The target is a rhodanese domain-containing protein from Pseudomonadota, possibly shown here as a single domain.

Target sequence: MKHFAAGAMLALFALGLPAQGLAGDVDPASVPEIKRSKLQLYLTPQDAYEIMRKDAAHTLFLDVRTRAEAMYVGMPTMADGLVPYVEHQELMTDWDERRHMYQLMANSDFLPEAESRLKAKGLTKADRVILICRSGDRSARAADLLANAGYTQVYSITDGFEGDAAKDGPQAGQRIVNGWKNAGLPWTYKLEKQKMYFPR

The binder is a nanobody of 117 residues, which meets the target through its three variable loops.

Starting design: QVQLVESGGGLVQSGDSLRLSCTASGRPLSSFLMGWYRQAPGKRRELVADITRSGVTIYADSVKGRFTISRDNTKDTVYLQMNSLKPEDTAVYYCNADDVKILYEYWGKGTQVTVSS

Backbone model:
Amino acid sequence: MKHFAAGAMLALFALGLPAQGLAGDVDPASVPEIKRSKLQLYLTPQDAYEIMRKDAAHTLFLDVRTRAEAMYVGMPTMADGLVPYVEHQELMTDWDERRHMYQLMANSDFLPEAESRLKAKGLTKADRVILICRSGDRSARAADLLANAGYTQVYSITDGFEGDAAKDGPQAGQRIVNGWKNAGLPWTYKLEKQKMYFPR
Amino acid sequence: QVQLVESGGGLVQSGDSLRLSCTASGRPLSSFLMGWYRQAPGKRRELVADITRSGVTIYADSVKGRFTISRDNTKDTVYLQMNSLKPEDTAVYYCNADDVKILYEYWGKGTQVTVSS
């Protein structure tokens, strides 16, 4: 009887979801808890870039940051659109004491708008969706909403657009460690209106 | 100068397996997003499989579950394991190396795969 493990590894790589999570993706066990998603599908910014370079026609790549973040920090040029997972309150009157920032509110348009962008690209909920936010927290939460709505291949970019804050040293708190921008991947301040989000 | 040499093609029967290899020279395989493409007579060249520099794989729908792409950067070689071959898999199979930093692609000369019924 031949080694069972070799046959199992081949089947895993051939068939999909659990094997895809192991076949060159970010190791799920290494992902911080706050960045974990139900589907456990993770990408580095470099992997997402390479996928979009070769398979953009079968992939919906969404930036799920706020409109202000896209406007002032920039946006990946390869993203198909901006669909905020959370957004600023209109008057911005509430403060988040834990995060030391203005409070953000859930965007009730997130699911229907993501589905609209999916359909506009001729894709289905079985096709690949890649989500990026600032540092991987919101994109994991957005991935869970999509998974609950029947999407089967939702990837979160764990490093996000700006990356993690440095933990120590003279630049502690600065986002200089990882992320799409720090990796030198294509991005722009010149936003395309057709990709943007306009609430009703 | 980058060269790609494919091997492992041939004539097989429906249901058989083949393993294609592509060896890169001139630059390390680790520099490239690697892929396999195929072209049947009278048809356009189409994607079969890609593998990113870190090992993330992409497959055409027509081969999912039957074909497996892998890479061994220490041997500068990318592989395509083709199981449950069908006559519609008959084509010339080309190795592709994509230097994504400069947007330049290298192609092998191809290896013929023929699947008889």

Residues are numbered sequentially along each chain as shown. Nothing here was measured in the laboratory: the structures, and every effect on binding, are a model's predictions.

In the starting design, the second loop (CDR2) does much of the work. Binder Arg53 forms a salt bridge with target Glu50, Thr52 and Ser54 hydrogen-bond to target Asp47, and Val56 and Ile58 rest on a greasier patch around target Leu43 and Ile51. In CDR3, Asp98 and Glu105 pair with the positive charges of target Arg53 and Lys54, while Val100 lies against target Tyr49. Leu33, in CDR1, covers target Glu50 and Lys54. This design is the first reference.

## Variant 1: positions 33, 100 and 104

The swaps are Leu33 to His, Val100 to Tyr and Tyr104 to Asp. Leu33 covers target Glu50 and Lys54; Val100 touches target Tyr49 and Arg53 and makes a backbone hydrogen bond to Tyr49. Tyr104 has no lasting contact. Predicted binding is far weaker, and the reference stands. The model no longer places the binder reliably, so there are no new contacts to read. A bulky Tyr100 may not fit where the small Val100 sat, but the three swaps cannot be separated.

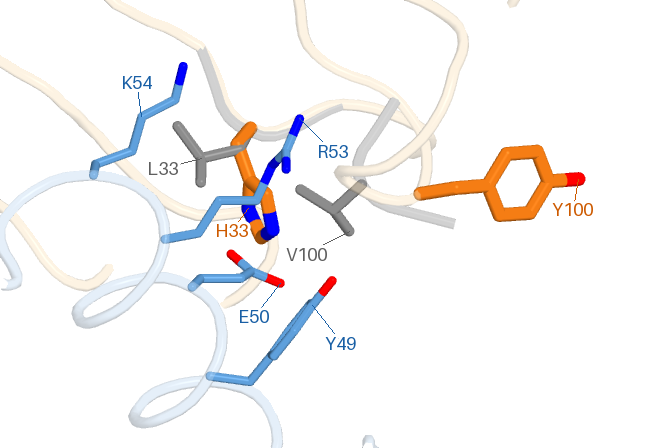
Leu33 to His and Val100 to Tyr laid onto the earlier design's pose, with old side chains in gray, new ones in orange, and target Tyr49, Glu50, Arg53 and Lys54 in blue. In every panel, a dashed line is a polar contact in that particular model; only those that persist from model to model count as bonds in the text.

## Variant 2: positions 50, 100 and 105

Here the swaps are Asp50 to Tyr, Val100 to Lys and Glu105 to Asp. Asp50, in CDR2, lies against target Lys54, and Glu105 forms a salt bridge with the same lysine. Val100 is again the residue beside target Tyr49 and Arg53. This variant is also predicted to bind far more weakly, so the reference is unchanged. No dependable arrangement emerges. One plausible factor is charge: Lys100 brings a positive group towards target Arg53, while Asp50 takes a negative one away from Lys54.

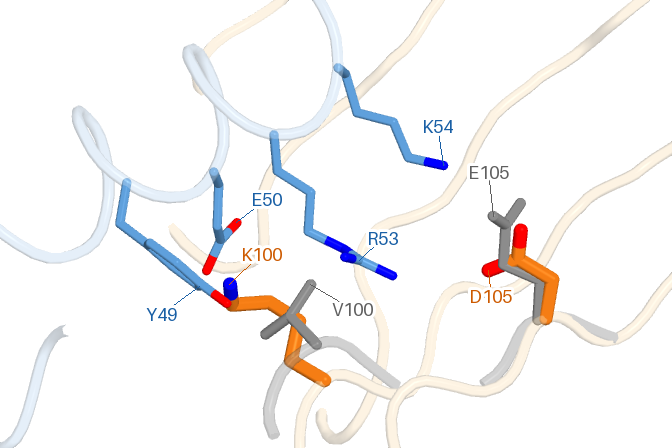
Val100 to Lys and Glu105 to Asp laid onto the earlier design's pose, with target Tyr49, Glu50, Arg53 and Lys54.

## Variant 3: positions 53, 56 and 58

Three CDR2 residues become leucine: Arg53 to Leu, Val56 to Leu and Ile58 to Leu. Arg53 holds target Glu50 by a salt bridge and a backbone hydrogen bond. Val56 touches target Asp25, Leu43, Asp47 and Ile51, and Ile58 touches Ile51 and Asp55. Predicted binding drops sharply, and the reference is kept. The modelled interface dissolves, leaving no contacts to compare. Leucine cannot replace the charge of Arg53, which probably matters, though the other two swaps may contribute.

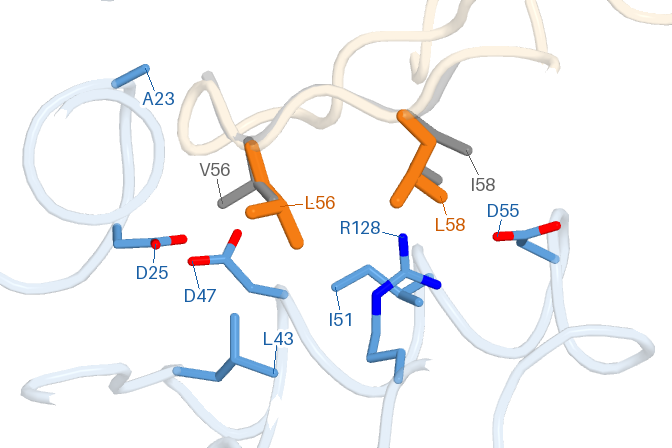
Val56 to Leu and Ile58 to Leu laid onto the earlier design's pose, with target Ala23, Asp25, Leu43, Asp47, Ile51, Asp55 and Arg128.

## Variant 4: positions 31, 32 and 33

In CDR1, the swaps are Ser31 to Arg, Phe32 to Leu and Leu33 to Glu. Only Leu33 has steady contacts, with target Glu50 and Lys54. The variant comes out far weaker in predicted binding, and none of its swaps is carried forward. Its position on the target is too uncertain to interpret. Glu33 would set one acid near another, target Glu50, a likely source of repulsion, but Arg31 and Leu32 are not excluded as causes.

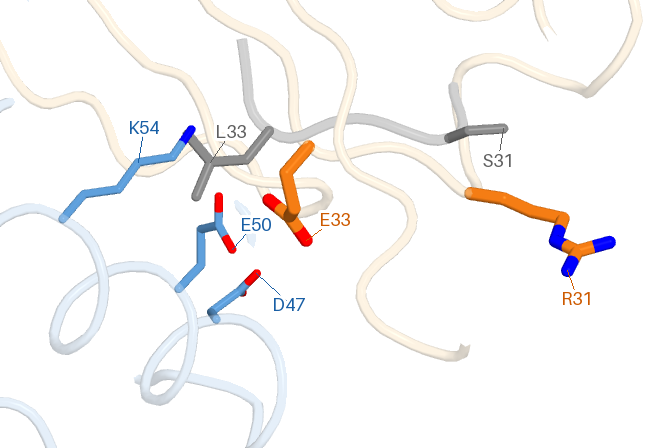
Ser31 to Arg and Leu33 to Glu, with target Asp47, Glu50 and Lys54.

## Variant 5: positions 33 and 57

Leu33 to Met is combined with Thr57 to Pro. Leu33 sits on target Glu50 and Lys54, whereas Thr57, in CDR2, has no steady partner. Predicted binding is essentially unchanged, so the starting design remains the reference. Met33 keeps both of the old contacts, and Pro57 only grazes target Arg128. The binder shifts a little, and Val100 loses its contact with target Arg53. Methionine, flexible and uncharged like leucine, seems able to fill the same role.

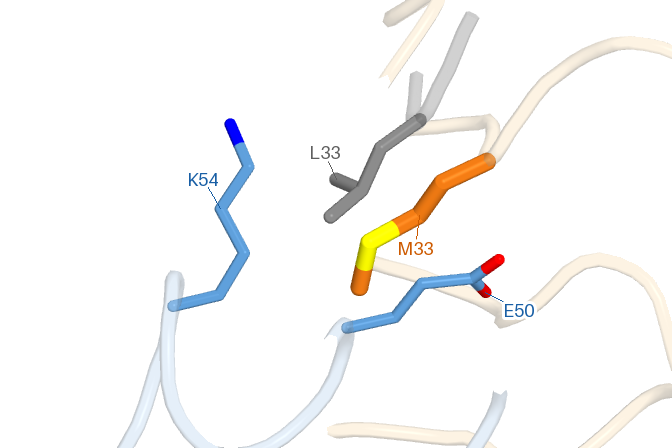
Leu33 to Met, with target Glu50 and Lys54.

## Variant 6: positions 33, 56 and 102

Leu33 to Met returns, now with Val56 to Phe and Ile102 to Ala. Val56 touches target Asp25, Leu43, Asp47 and Ile51; Ile102, in CDR3, touches nothing steadily. This time predicted binding is stronger, and Met33, Phe56 and Ala102 enter the reference. Met33 again covers target Glu50 and Lys54. Phe56 gives up Asp25 and Asp47 but keeps Leu43 and Ile51 and reaches Tyr155. Its larger aromatic ring probably suits this greasy patch, although the gain belongs to the three swaps together.

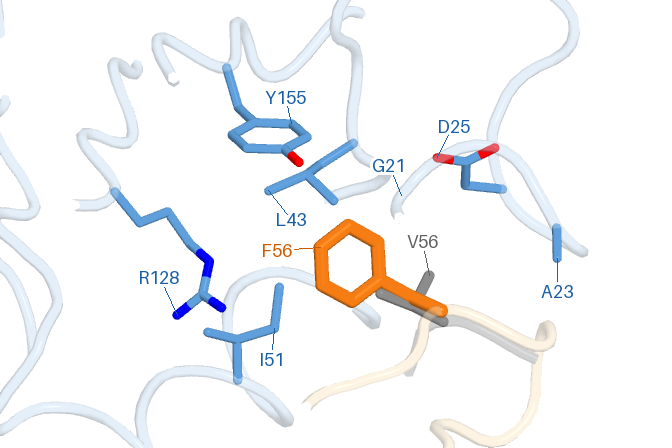
Val56 to Phe, with target Gly21, Ala23, Asp25, Leu43, Ile51, Arg128 and Tyr155.

## Variant 7: positions 54, 56 and 58

The swaps, all in CDR2, are Ser54 to Tyr, Phe56 to Tyr and Ile58 to Asp. Ser54 hydrogen-bonds to target Asp47, Phe56 lies on Leu43, Ile51 and Tyr155, and Ile58 lies on Ile51 and Asp55. Predicted binding is much weaker, and the reference keeps its own residues. The modelled contacts are lost to uncertainty. Asp58 would bring a negative charge towards target Asp55 and away from any greasy role, which may be costly; the tyrosines remain possible contributors.

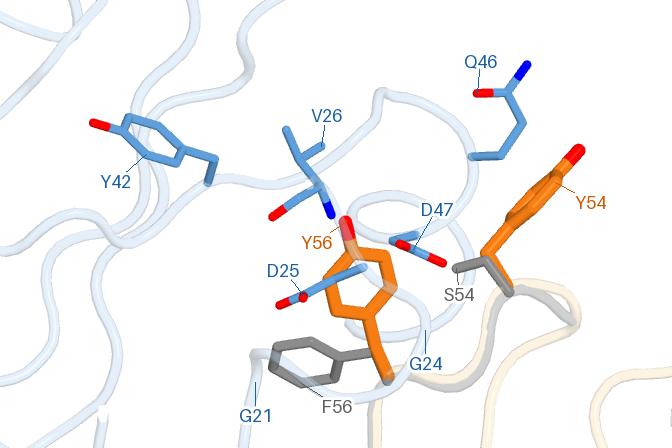
Ser54 to Tyr and Phe56 to Tyr laid onto the earlier design's pose, with target Gly21, Gly24, Asp25, Val26, Tyr42, Gln46 and Asp47.

## Variant 8: positions 33, 52 and 57

Met33 to Leu restores the starting residue, alongside Thr52 to Asn and Thr57 to Arg. Met33 covers target Glu50 and Lys54. Thr52 hydrogen-bonds to target Asp47 and touches Glu50, while Thr57 is free of steady contacts. The outcome is a large loss of predicted binding, and the reference does not move. No trustworthy interface is modelled. Since Leu33 is accommodated in the starting design, it is an unlikely sole cause, but the contacts do not say whether Asn52 or Arg57 matters more.

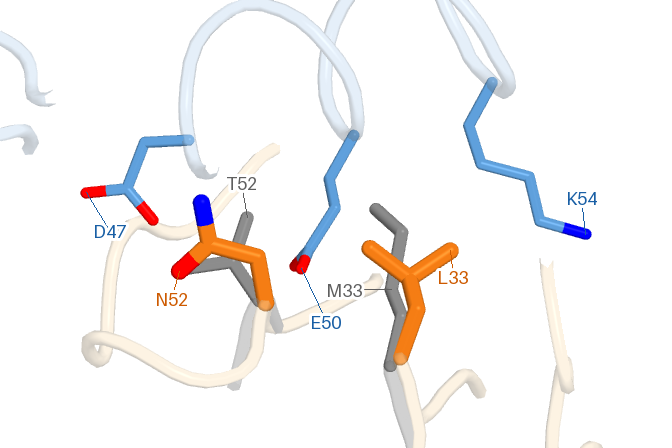
Met33 to Leu and Thr52 to Asn laid onto the earlier design's pose, with target Asp47, Glu50 and Lys54.

## Variant 9: positions 54 and 58

Ser54 to Asn and Ile58 to Leu are modest swaps on paper. Ser54 provides the hydrogen bond to target Asp47; Ile58 sits against target Ile51 and Asp55. Even so, predicted binding is far weaker, and both original residues stay in the reference. The model finds no settled way for this variant to dock. Asparagine is still polar and leucine still greasy, so the old contacts do not explain so large a drop. Shape may matter here, but that is only a guess.

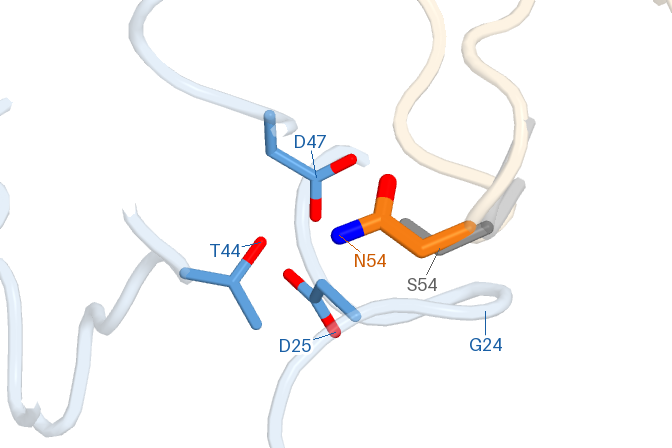
Ser54 to Asn laid onto the earlier design's pose, with target Gly24, Asp25, Thr44 and Asp47.

## Variant 10: positions 50, 56 and 57

The swaps are Asp50 to Asn, Phe56 to Tyr and Thr57 to Asp. Asp50 rests against target Lys54, Phe56 covers Leu43, Ile51 and Tyr155, and Thr57 has no steady contact. Predicted binding falls a long way, leaving the reference as it was. The binding arrangement becomes unreadable. Asn50 is nearly the size of aspartate but lacks its negative charge, a likely disadvantage beside Lys54. Whether that outweighs the other two swaps is unknown.

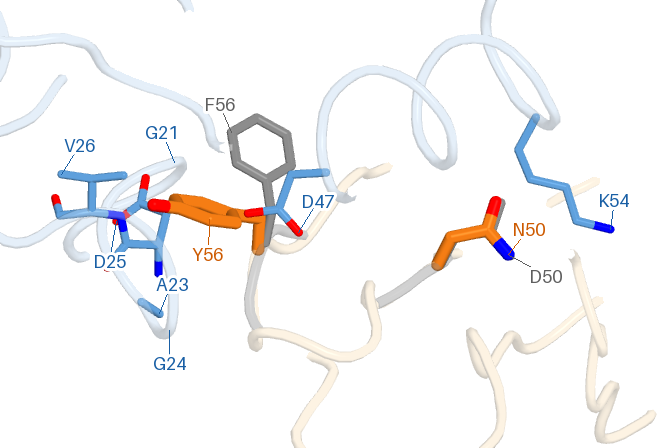
Asp50 to Asn and Phe56 to Tyr laid onto the earlier design's pose, with target Gly21, Ala23, Gly24, Asp25, Val26, Asp47 and Lys54.

## Variant 11: positions 31, 103 and 104

Ser31 to Gly, Leu103 to Gly and Tyr104 to Lys all fall at the edge of the interface. Leu103 makes only fleeting contact with target Tyr49 and Arg53; Ser31 and Tyr104 make none that lasts. Predicted binding is stronger, and Gly31, Gly103 and Lys104 join the reference. None of the three gains a steady contact. Instead, Ser54 now touches target Asp25 and Val100 touches Glu50, although Val100 loses its backbone hydrogen bond to Tyr49. The benefit may be indirect, and the contacts do not assign it to one swap.

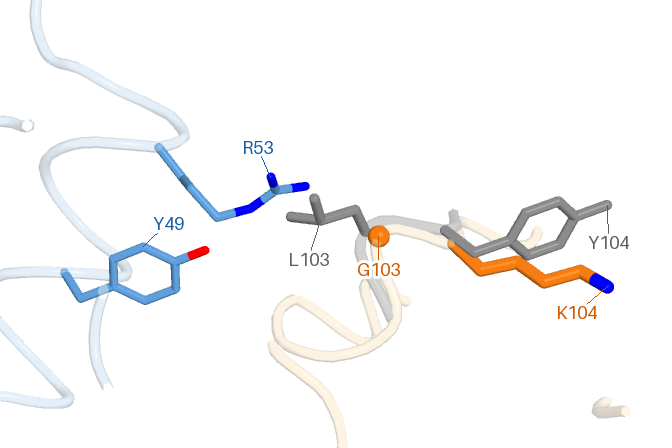
Leu103 to Gly and Tyr104 to Lys, with target Tyr49 and Arg53.

## Variant 12: positions 54, 56 and 100

Ser54 to Ala, Phe56 to Tyr and Val100 to Leu come together. Ser54 touches target Asp25 and hydrogen-bonds to Asp47. Phe56 now covers Ala23, Gly24, Leu43, Ile51 and Tyr155, and Val100 touches Tyr49 and Glu50. Predicted binding is far weaker, so the reference holds. No clear set of contacts replaces the old one. Alanine has no polar group with which to renew the bond to Asp47, which may account for part of the loss.

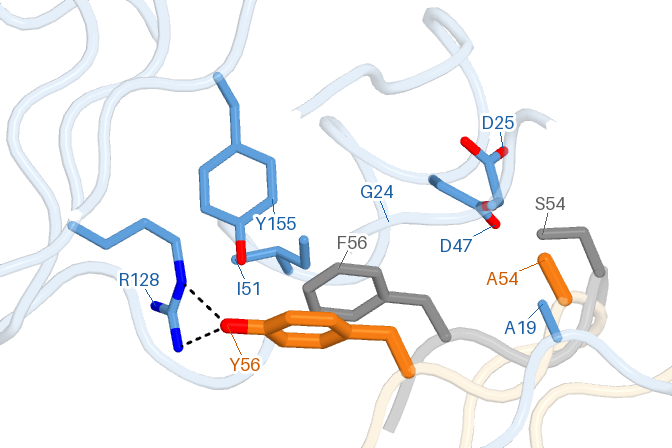
Ser54 to Ala and Phe56 to Tyr, with target Ala19, Gly24, Asp25, Asp47, Ile51, Arg128 and Tyr155.

## Variant 13: positions 34 and 57

Met34 to Thr, in CDR1, is paired with Thr57 to Pro, seen earlier in another setting. Neither original residue has a steady target contact. Predicted binding is stronger, and Thr34 and Pro57 pass into the reference. Pro57 now lies against target Leu22, a plausible match of two nonpolar side chains, while Thr34 still touches nothing. Elsewhere, Tyr37 in the framework gains a hydrogen bond to target Lys54, and Asp50 gains a salt bridge to it. The share owed to each swap is unresolved.

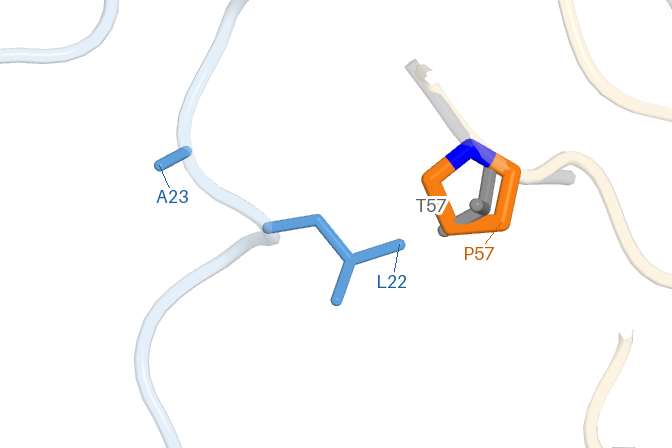
Thr57 to Pro, with target Leu22 and Ala23.

## Variant 14: positions 33, 98 and 105

The swaps are Met33 to Gln, Asp98 to Ser and Glu105 to Trp. Met33 covers target Glu50 and Lys54. Asp98 forms salt bridges with Arg53 and Lys54, and Glu105 forms one with Lys54. The variant is predicted to bind far more weakly, and the reference is retained. Its modelled placement cannot be relied on. Two acids facing a basic patch disappear at once, the likeliest reason, though Gln33 may add to the damage.

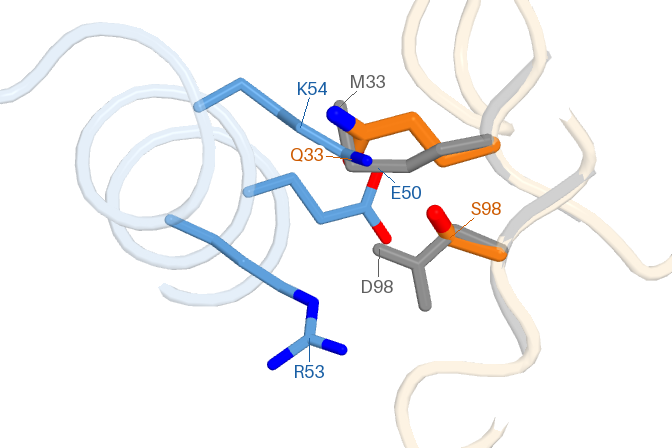
Met33 to Gln and Asp98 to Ser laid onto the earlier design's pose, with target Glu50, Arg53 and Lys54.

## Variant 15: positions 33 and 52

Met33 to Lys joins a second test of Thr52 to Asn. Met33 sits over target Glu50 and Lys54; Thr52 hydrogen-bonds to Asp47 and touches both Asp47 and Glu50. Predicted binding is again far weaker, and neither swap is kept. The interface is not resolved with any confidence. Lys33 would put a positive charge close to target Lys54, which probably hurts despite the nearby Glu50. Asn52 remains a suspect too.

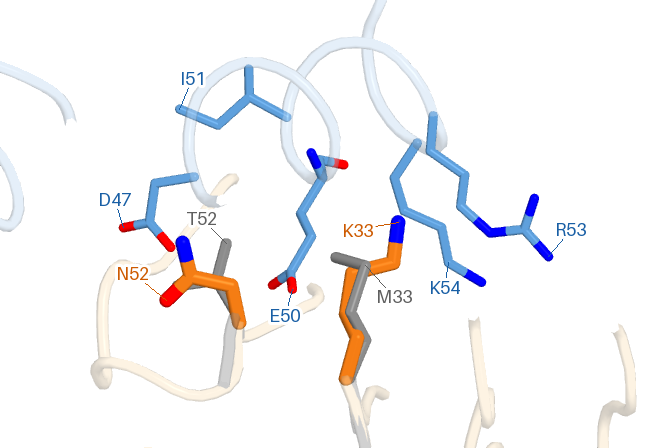
Met33 to Lys and Thr52 to Asn laid onto the earlier design's pose, with target Asp47, Glu50, Ile51, Arg53 and Lys54.

## Variant 16: positions 54, 57 and 100

The swaps are Ser54 to Tyr, Pro57 to Leu and Val100 to Thr. Ser54 touches target Asp25 and hydrogen-bonds to Asp47, Pro57 lies on Leu22, and Val100 lies on Tyr49 and Arg53. Predicted binding is far weaker, and the reference stays in place. Here the contacts can be read. Tyr54 touches Asp25 and Asp47 without the hydrogen bond, Leu57 moves to Gly21, and Thr100 turns to Glu50, with a new hydrogen bond. Asp50 loses its contact and salt bridge with Lys54, and Phe56 lets go of Leu22. The lost charge pairing probably outweighs the new bond.

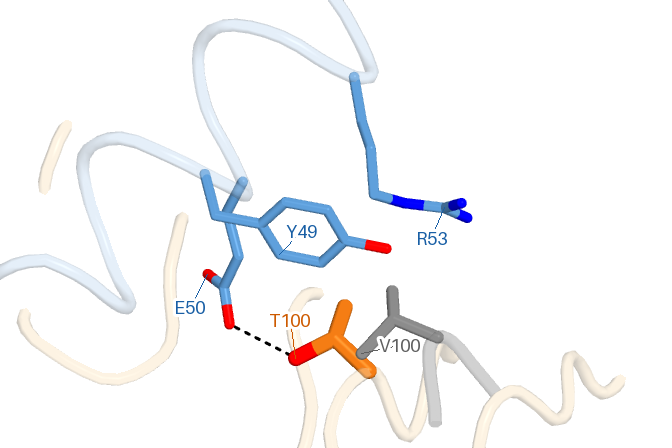
Val100 to Thr, with target Tyr49, Glu50 and Arg53.

## The best design and what the target wants

The best design overall is the reference set by the Met34 to Thr and Thr57 to Pro variant. It is predicted to bind far more strongly than the starting design.

Final design: QVQLVESGGGLVQSGDSLRLSCTASGRPLSGFMTGWYRQAPGKRRELVADITRSGFPIYADSVKGRFTISRDNTKDTVYLQMNSLKPEDTAVYYCNADDVKAGKEYWGKGTQVTVSS

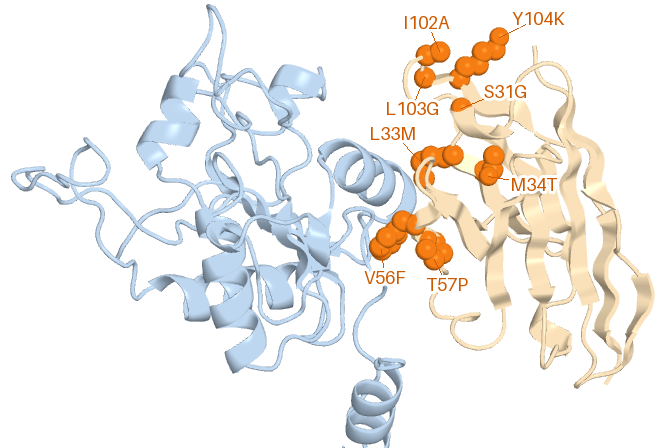
The whole final complex, with the target in pale blue, the binder in pale orange, and the side chains that differ from the start as orange spheres.

The predictions favor a binder that answers the target's charges and also covers its greasy patch. Target Arg53 and Lys54 call for acids: Asp50, Asp98 and Glu105 supply them, and every variant that alters one of these is predicted to be far weaker, always with other swaps present. Binder Arg53 is the counterpart for target Glu50. Between these charges, position 33 favors an uncharged, flexible side chain, leucine or methionine; variants with His, Glu, Gln or Lys there all fare badly.

Around target Leu22, Leu43, Ile51 and Tyr155, the predictions favor Phe56, with Ile58 beside it and Pro57 at the edge. Tyrosine at 56 appears only in much weaker variants, as do leucine and aspartate at 58, but never alone. Thr52 and Ser54 are best left to hold target Asp47, and Val100 is best kept small and nonpolar, since Tyr, Lys, Leu and Thr all appear in losing combinations. Positions 31, 34, 102, 103 and 104 offer more freedom: they lack steady contacts in the final design, yet their swaps accompany gains. Arg31 and Asp104, however, occur in much weaker variants, so that freedom has untested limits.